# Fitting a nanobody to a ferredoxin's strand and loops

This site on a bacterial ferredoxin mixes nonpolar side chains, charges of both signs and exposed backbone. A binder has to cover the greasy parts without burying polar groups that have no partner.

The target sequence is: METELKAAVASLGLEQYRRHIFLCADQTEAKCCAKEAGLAAWEFLKARLKELKLVGPEPLVFRTKANCLRVCVQGPVAVVYPEGVWYHSCHPPVLERIIQEHLIGGRVVTEFAFATNPHFGPA

The starting nanobody is: QVQLQESGGGLVQAGGSLRLSCAASGNSISTYEMGWYRQAPGKEREFVAGILVFTTKYADSVKGRFTISRDNAKNTVYLQMNSLKPEDTAVYYCAAYDKLTRVRYWGQGTQVTVSS

This is the structural model for those sequences.
């Protein structure tokens, strides 16, 4: 593995975080919400995760800005993996709840969840 | 770590109803794929019903007769079993699958016996 990639893996803790949030923001067309609202939500998420020390080389959480998540209503839209829970109306107050209850506490914010993607396995 | 305790099993006449409960302790089950499985004598354990948040799935053999539900405040999952048949006789197990750690936890099981 190349030295630059090894350095990135280490500095971002790519093999250590537990949950990954994807947030729909910065859309070319403002279909799910106003572009300013999506960018404000994204900036809040970045700043808040950093403030809580949830990102970095020993992270609990990883975050990704997605240009579009294909759900173009009631945005900003987010999805949290590995559980596969989709959230609507992810403005800063809702993102704060997702951070505290789901990303940290392992509890779904049910009132803003609108879809899940379970894989019920055999015995 | 999650510990699961089933209750509500017993003996019931065909056509009757039972409600199974699965109380979880040790951690919140809010993000877990919760499920009920059953094993009849001489058979392999089989999936009965599952729930993740509000999404449910049922084995074909129980659709329309069984309903899975959850109460997050009580950290408990339920299986309402209606129109019971002798072929529903089995030990019923509660399972919790943590998608975060990929660990599956099992309860001890509760016996359901349906007499004709």
């Amino acid at each position: 593995m190349e030295t630059e990639l090894k350095a990135a893996v280490a500095s971002l803790g790519l093999e250590q975080y537990r949950r990954h949030i994807f947030l729909c923001a910065d859309q070319t067309e403002a279909k799910c919400c106003a572009k300013e609202a999506g960018l404000a939500a994204w900036e809040f998420l970045k700043a808040r995760l950093k403030e809580l020390k949830l990102v970095g080389p020993e992270p609990l959480v990883f975050r990704t800005k997605a240009n579009c998540l294909r759900v173009c209503v009631q945005g900003p839209v987010a999805v949290v993996y590995p559980e596969g829970v989709w959230y609507h109306s992810c403005h800063p107050p809702v993102l704060e709840r997702i951070i505290q209850e789901h990303l940290i506490g392992g509890r779904v914010v049910t009132e803003f969840a609108f879809a899940t993607n379970p894989h019920f396995g055999p015995a | 770590q999650v510990q699961l305790q089933e209750s509500g099993g017993g003996l019931v006449q065909a056509g009757g109803s039972l409600r199974l409960s699965c109380a979880a302790s040790g951690n919140s089950i809010s993000t877990y794929e919760m499920g009920w499985y059953r094993q009849a004598p001489g058979k392999e354990r089989e999936f009965v019903a599952g729930i993740l948040v509000f999404t449910t799935k049922y084995a074909d053999s129980v659709k329309g007769r069984f309903t899975i539900s959850r109460d997050n405040a009580k950290n408990t999952v339920y299986l309402q079993m209606n129109s019971l048949k002798p072929e529903d006789t089995a030990v019923y197990y509660c399972a919790a699958y943590d998608k975060l750690t990929r660990v599956r936890y099992w309860g001890q099981g509760t016996q359901v016996t349906v007499s004709s």

All structures and binding effects here are computed rather than measured, and may be mistaken. Numbering runs sequentially along each chain, not by an antibody scheme. Each variant is built on, and compared with, the best design so far.

## CDR1 and CDR2

Binder S30, in CDR1, rests against target R107 and hydrogen-bonds to the V108 backbone. Is the S30→D variant a stronger binder?

Prediction: No, it binds about as well, and serine stays. Aspartate still meets R107 but loses the hydrogen bond, perhaps cancelling any charge attraction.

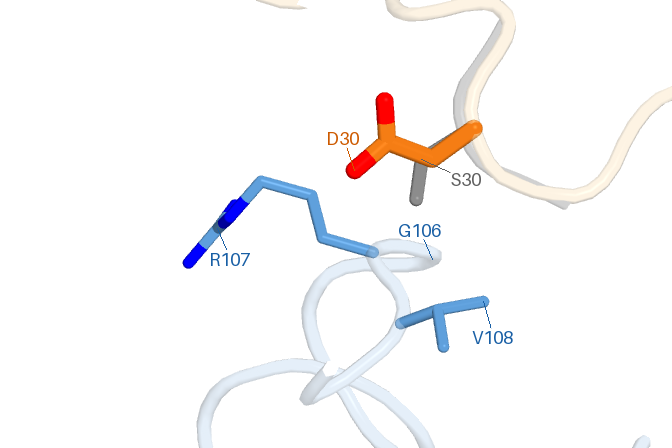
S30→D beside target R107 and V108, with the old side chain gray, the new one orange and target residues blue. Each close-up shows one of several predicted models, with close polar atoms joined by dashes; only those that persist from model to model count as bonds in the text.

Binder L52, in CDR2, lies against target T116, P118 and F120. Does L52→Y increase binding, decrease it or leave it unchanged?

Prediction: Binding increases, and the edit is kept. Tyrosine retains those partners and reaches target E83, hydrogen-bonding to its backbone. The larger ring probably covers this partly nonpolar patch better.

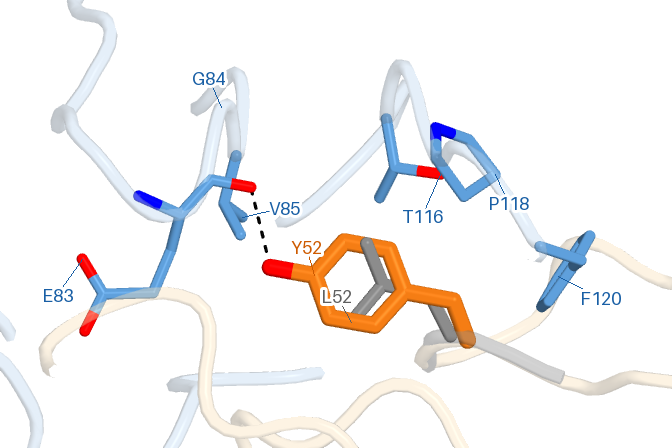
L52→Y with target E83, T116, P118 and F120.

Binder T55 hydrogen-bonds to target T116 and touches P118. In what direction, if any, would T55→F move binding?

Prediction: Downward. Phenylalanine contacts P118 and F120 but cannot make the hydrogen bond, and binder F54 leaves T116. The added nonpolar surface apparently fails to compensate.

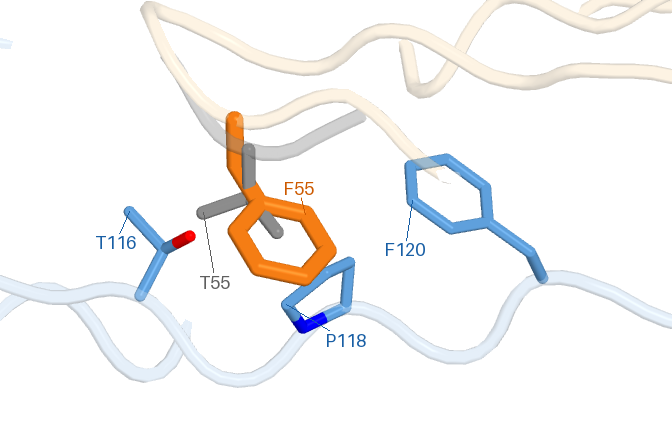
T55→F with target T116, P118 and F120.

Binder T31 touches target E83, I51 grazes F120, and Y52 spans E83, T116, P118 and F120. Claim: combining T31→N, I51→T and Y52→L gives a better binder. Agree or disagree?

Prediction: Disagree; it binds far worse. No reliable bound arrangement emerges, and this variant cannot tell us which edit is responsible.

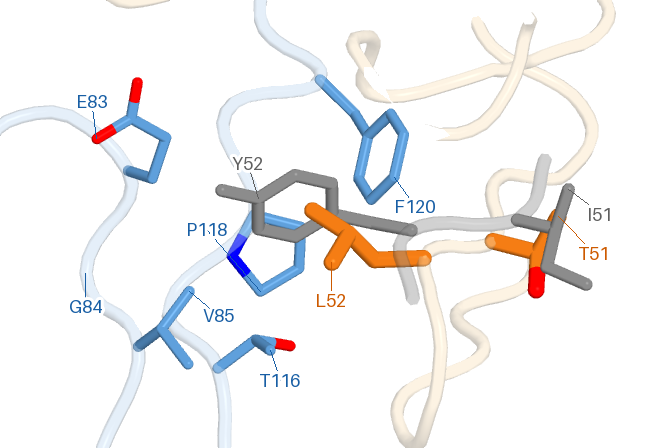
Y52→L and I51→T near target E83, T116, P118 and F120.

## Around target P82 and H119

Binder L100, in CDR3, nestles against target R18, R19 and P82. Suppose L100→K were present. Would this be a poorer binder?

Prediction: Yes, a poorer one. Lysine still touches P82 but brings its positive charge close to both arginines, which probably repel it.

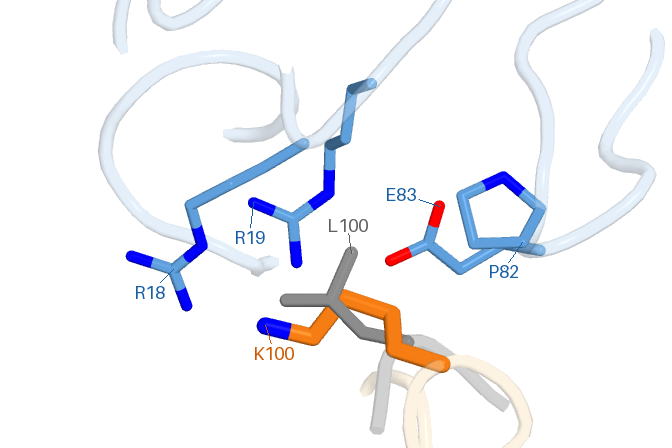
L100→K with target R18, R19 and P82.

Binder E33, in CDR1, contacts target P118, H119 and F120 and hydrogen-bonds to the H119 backbone. True or false: E33→W would outperform the best design so far.

Prediction: False, it would underperform badly, with no dependable docking. Tryptophan may be too bulky here, and it cannot accept hydrogen bonds as glutamate does.

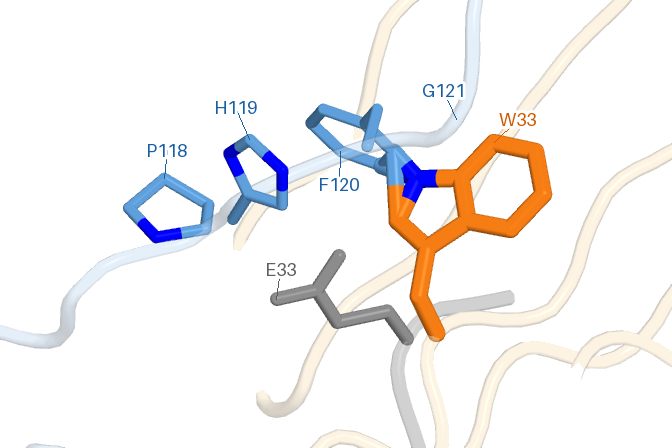
E33→W near target P118, H119 and F120.

Binder K99, in CDR3, leans on target E83. Is the K99→A variant a stronger binder?

Prediction: Yes, stronger, and the edit is kept. Alanine only brushes target P82 and H119, but binder E33 gains another hydrogen bond to H119, and binder Y97 now meets that histidine. Although some contacts elsewhere disappear, removing the long lysine may let these neighbors settle.

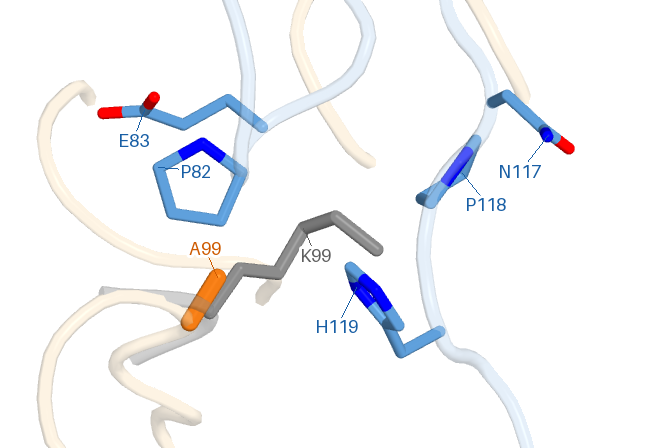
K99→A with target P82, E83 and H119.

Binder Y97, also in CDR3, now lies against target H119. Would you classify binding after Y97→Q as increased, decreased or unchanged?

Prediction: Decreased. Glutamine only skims target G121, and binder E33 loses all contact with H119. New backbone hydrogen bonds from CDR2 do not make up for it, suggesting that the ring helps hold the histidine in place.

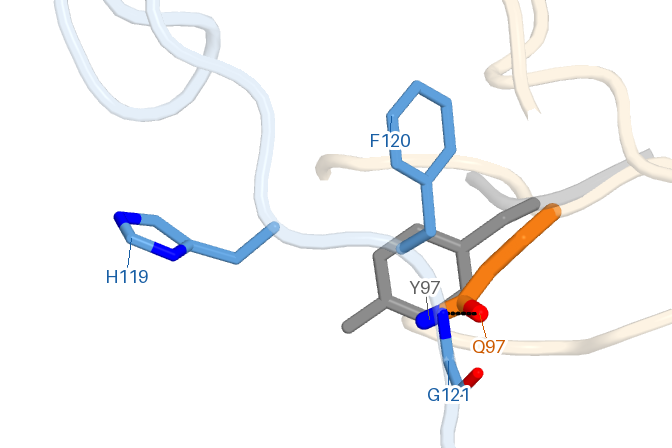
Y97→Q with target H119, F120 and G121.

Binder E33 touches target P118 and H119, hydrogen-bonding to both the histidine's side chain and its backbone. Which way, if any, would E33→Y move binding?

Prediction: It stays about level, so glutamate remains. Tyrosine covers P118, H119 and F120 and hydrogen-bonds to the target's E83 backbone instead. In this setting, the new interactions seem to offset the lost ones.

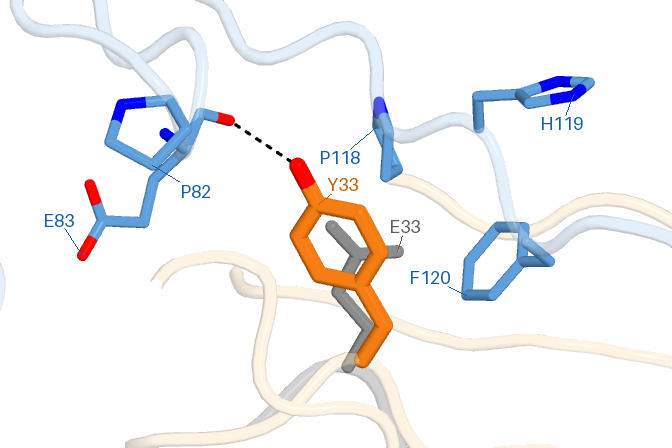
E33→Y with target E83, P118, H119 and F120.

## CDR2 and its surroundings

Binder Y52 now spreads across target E83, V85, T116, P118 and F120. Claim: the Y52→P variant is a better binder. Agree or disagree?

Prediction: Disagree; it binds far worse. Proline reaches only P118 and F120, and binder T55 comes away from P118. Lost coverage is a likely cause, and proline may also strain the backbone.

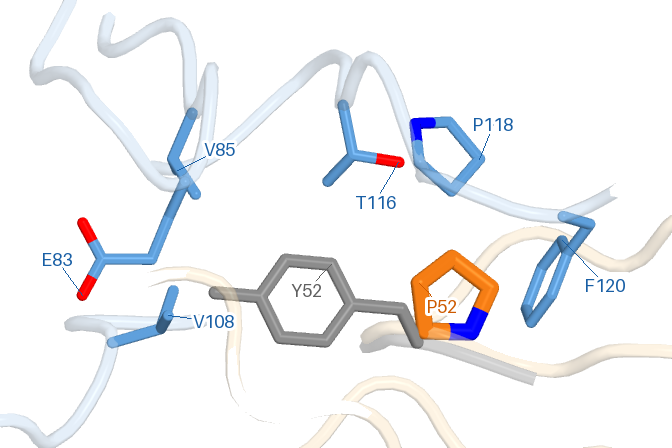
Y52→P with target E83, V85, T116, P118 and F120.

Binder T55 still holds target T116 by a hydrogen bond and rests on P118. Suppose T55→A were present. Would binding be poorer?

Prediction: Yes, much poorer. Alanine makes only glancing contact with T116, P118 and F120. Both replacements lack the hydroxyl, which suggests that it matters, while phenylalanine's surface may have softened the loss.

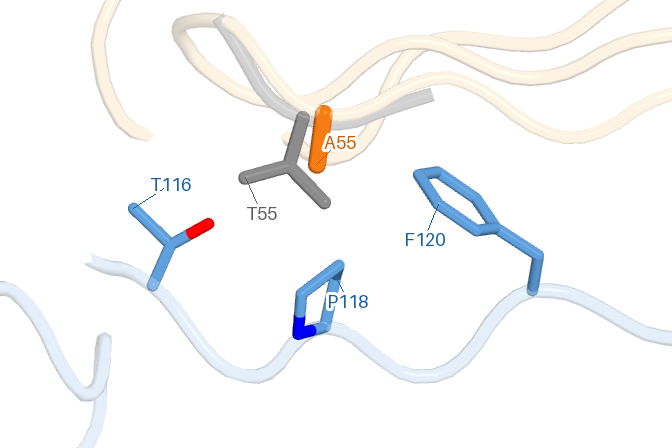
T55→A with target T116, P118 and F120.

Binder Y52 bridges target E83 and V85 to T116, P118 and F120. True or false: Y52→L alone would outperform the best design so far.

Prediction: False, it would underperform. Leucine keeps T116 and P118, and its backbone hydrogen-bonds to T116, but the other three partners are lost. Binder Y97 also leaves target H119. Leucine seems too small to span the patch.

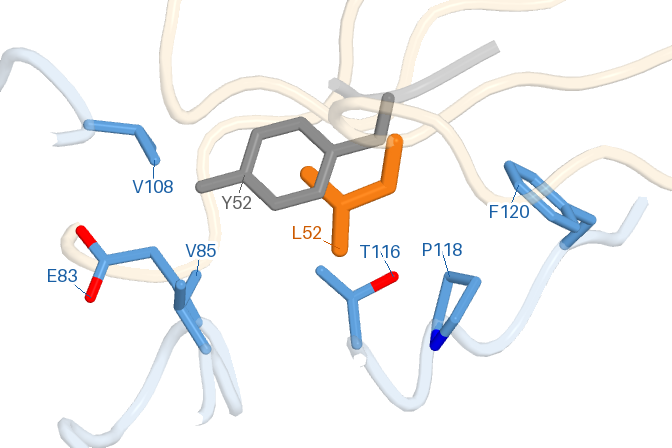
Y52→L with target E83, V85, T116, P118 and F120.

Binder G50, at the start of CDR2, makes only faint contact with target F120. Is the G50→W variant a stronger binder?

Prediction: No, it is far weaker, and no convincing complex forms. Glycine's lack of a side chain may leave room for F120, room that tryptophan would take up.

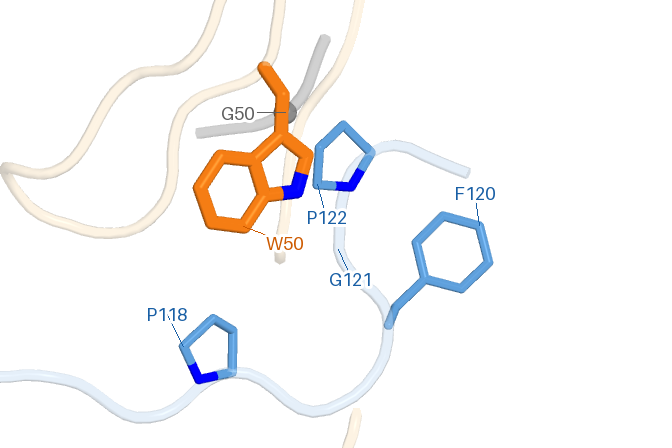
G50→W near target P118, F120 and G121.

Binder T56 grazes target F120, A99 brushes P82 and H119, and L100 contacts R18, R19 and P82. With T56→I, A99→D and L100→I together, is binding increased, decreased or unchanged?

Prediction: Decreased. I56 has no lasting target contact, D99 meets P82, and I100 keeps leucine's partners. Binder E33 loses one hydrogen bond to H119. Aspartate near target E83 could be unfavorable, but the edits' effects cannot be separated.

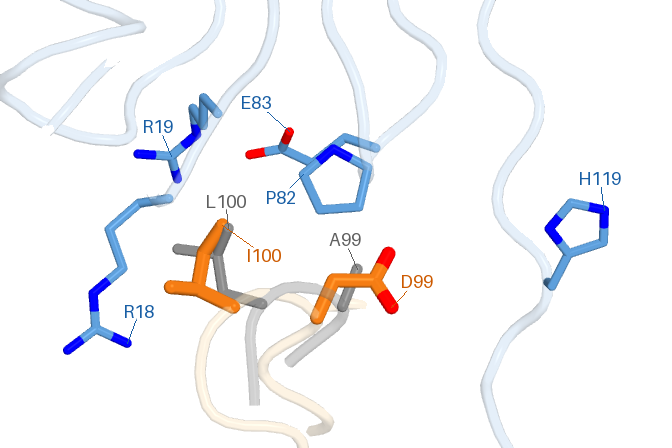
L100→I and A99→D with target R18, R19, P82, E83 and H119.

Binder Y52 offers a ring and a hydroxyl to the patch running from target E83 and V85 to F120. In what direction, if any, would Y52→S move binding?

Prediction: Sharply downward. Serine hydrogen-bonds to target T116 and touches P118 and F120, but misses E83 and V85. A hydroxyl without the ring's reach appears insufficient.

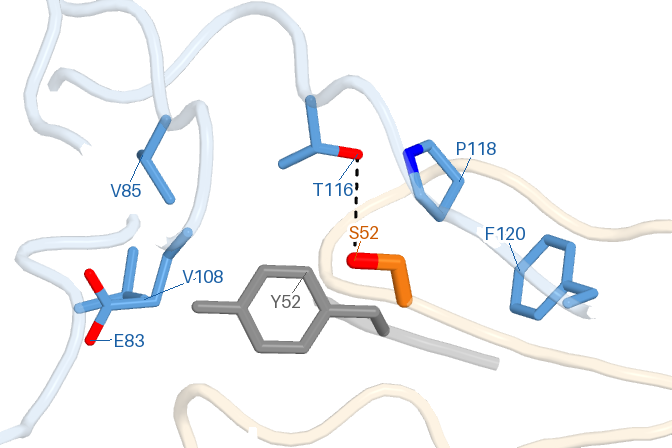
Y52→S with target E83, V85, T116, P118 and F120.

The partners of binder Y52 include acidic E83 and nonpolar V85, P118 and F120 on the target. Claim: Y52→D makes a better binder. Agree or disagree?

Prediction: Disagree; it binds far worse, with no trustworthy placement on the target. Aspartate probably both leaves the patch uncovered and puts an unwelcome negative charge near E83.

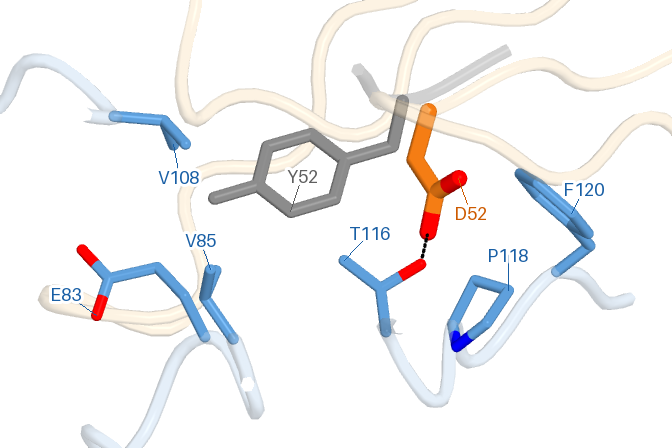
Y52→D near target E83, V85, P118 and F120.

## CDR1 and its surroundings

Binder M34, in CDR1, has only slight contact with target F120. Suppose M34→Y were present. Would this be a poorer binder?

Prediction: No, a better one, and the edit is kept. Tyrosine has equally little contact with F120, so the contacts do not explain the gain.

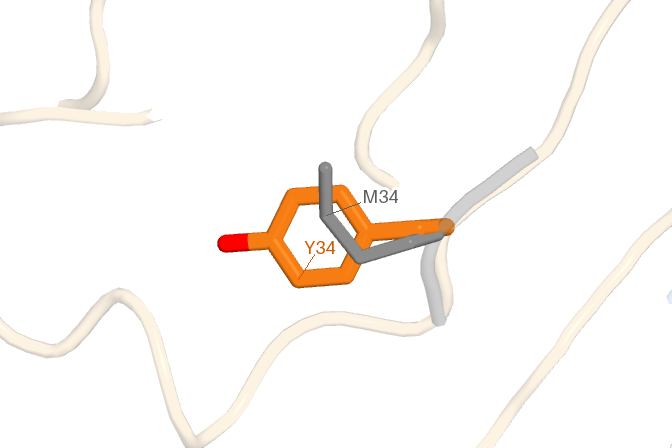
M34→Y, with no target residue close enough to be drawn.

Binder S28 in CDR1 and V103 in CDR3 have no persistent target partner, while S30 now just skims target R107. True or false: S28→T, S30→N and V103→T together would outperform the best design so far.

Prediction: True, and all three are kept. N30 touches target T110 and forms a backbone-to-backbone hydrogen bond with V108, which binder Y52 now also reaches. Neither new threonine holds a steady contact. CDR1 may sit better, but no single edit can be credited.

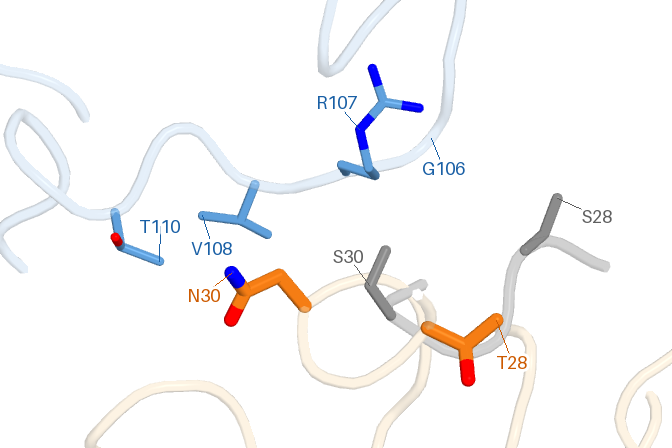
S30→N and S28→T near target R107, V108 and T110.

In this updated design, binder E33 still touches target P118 and hydrogen-bonds twice to H119. Is the E33→Y variant a stronger binder here?

Prediction: No, it is far weaker. Tyrosine contacts P118, F120 and P122, but loses H119 without gaining the E83 hydrogen bond it made earlier. Binder Y37 also loses its hydrogen bond to target G121. The intervening edits may have removed the arrangement that made tyrosine tolerable.

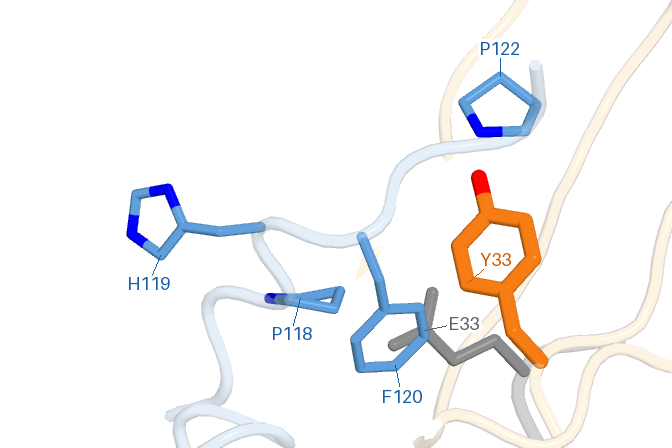
E33→Y with target P118, H119, F120 and P122.

## What this target wants

The best design overall carries S28→T, S30→N, M34→Y, L52→Y, K99→A and V103→T. Its modelled interface is confident, and it is predicted to bind far better than the starting nanobody.

Its sequence is: QVQLQESGGGLVQAGGSLRLSCAASGNTINTYEYGWYRQAPGKEREFVAGIYVFTTKYADSVKGRFTISRDNAKNTVYLQMNSLKPEDTAVYYCAAYDALTRTRYWGQGTQVTVSS

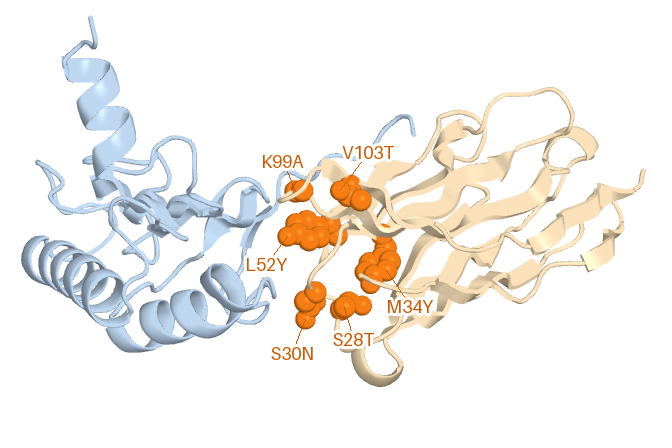
The whole final complex, with the target pale blue, the binder pale orange and side chains that differ from the start as orange spheres.

The predictions favor a large aromatic side chain at binder position 52, where tyrosine covers target E83, V85, V108, T116, P118 and F120. Beside it, they favor a small hydroxyl-bearing residue at 55 to bond with target T116, and glycine over tryptophan at 50.

Target H119 appears best served by a hydrogen-bond acceptor at binder 33, a ring at 97 and a small, neutral residue at 99. Binder 100 suits an uncharged, nonpolar side chain against target R18, R19 and P82.

Binder N30 pairs with the target's V108 backbone, and Y34 is favored for unexplained reasons. Binder V53 and F54 cover the target around T116, while Y37, F47, K57 and W106 meet the stretch from F120 to A123, though none of these six was varied.

The predictions argue against shrinking or charging binder 52, removing the hydroxyl at 55, placing positive charge at 100 and putting tryptophan at 33 or 50. They also advise against assuming that an edit tolerated in one design, such as tyrosine at 33, will be tolerated in the next.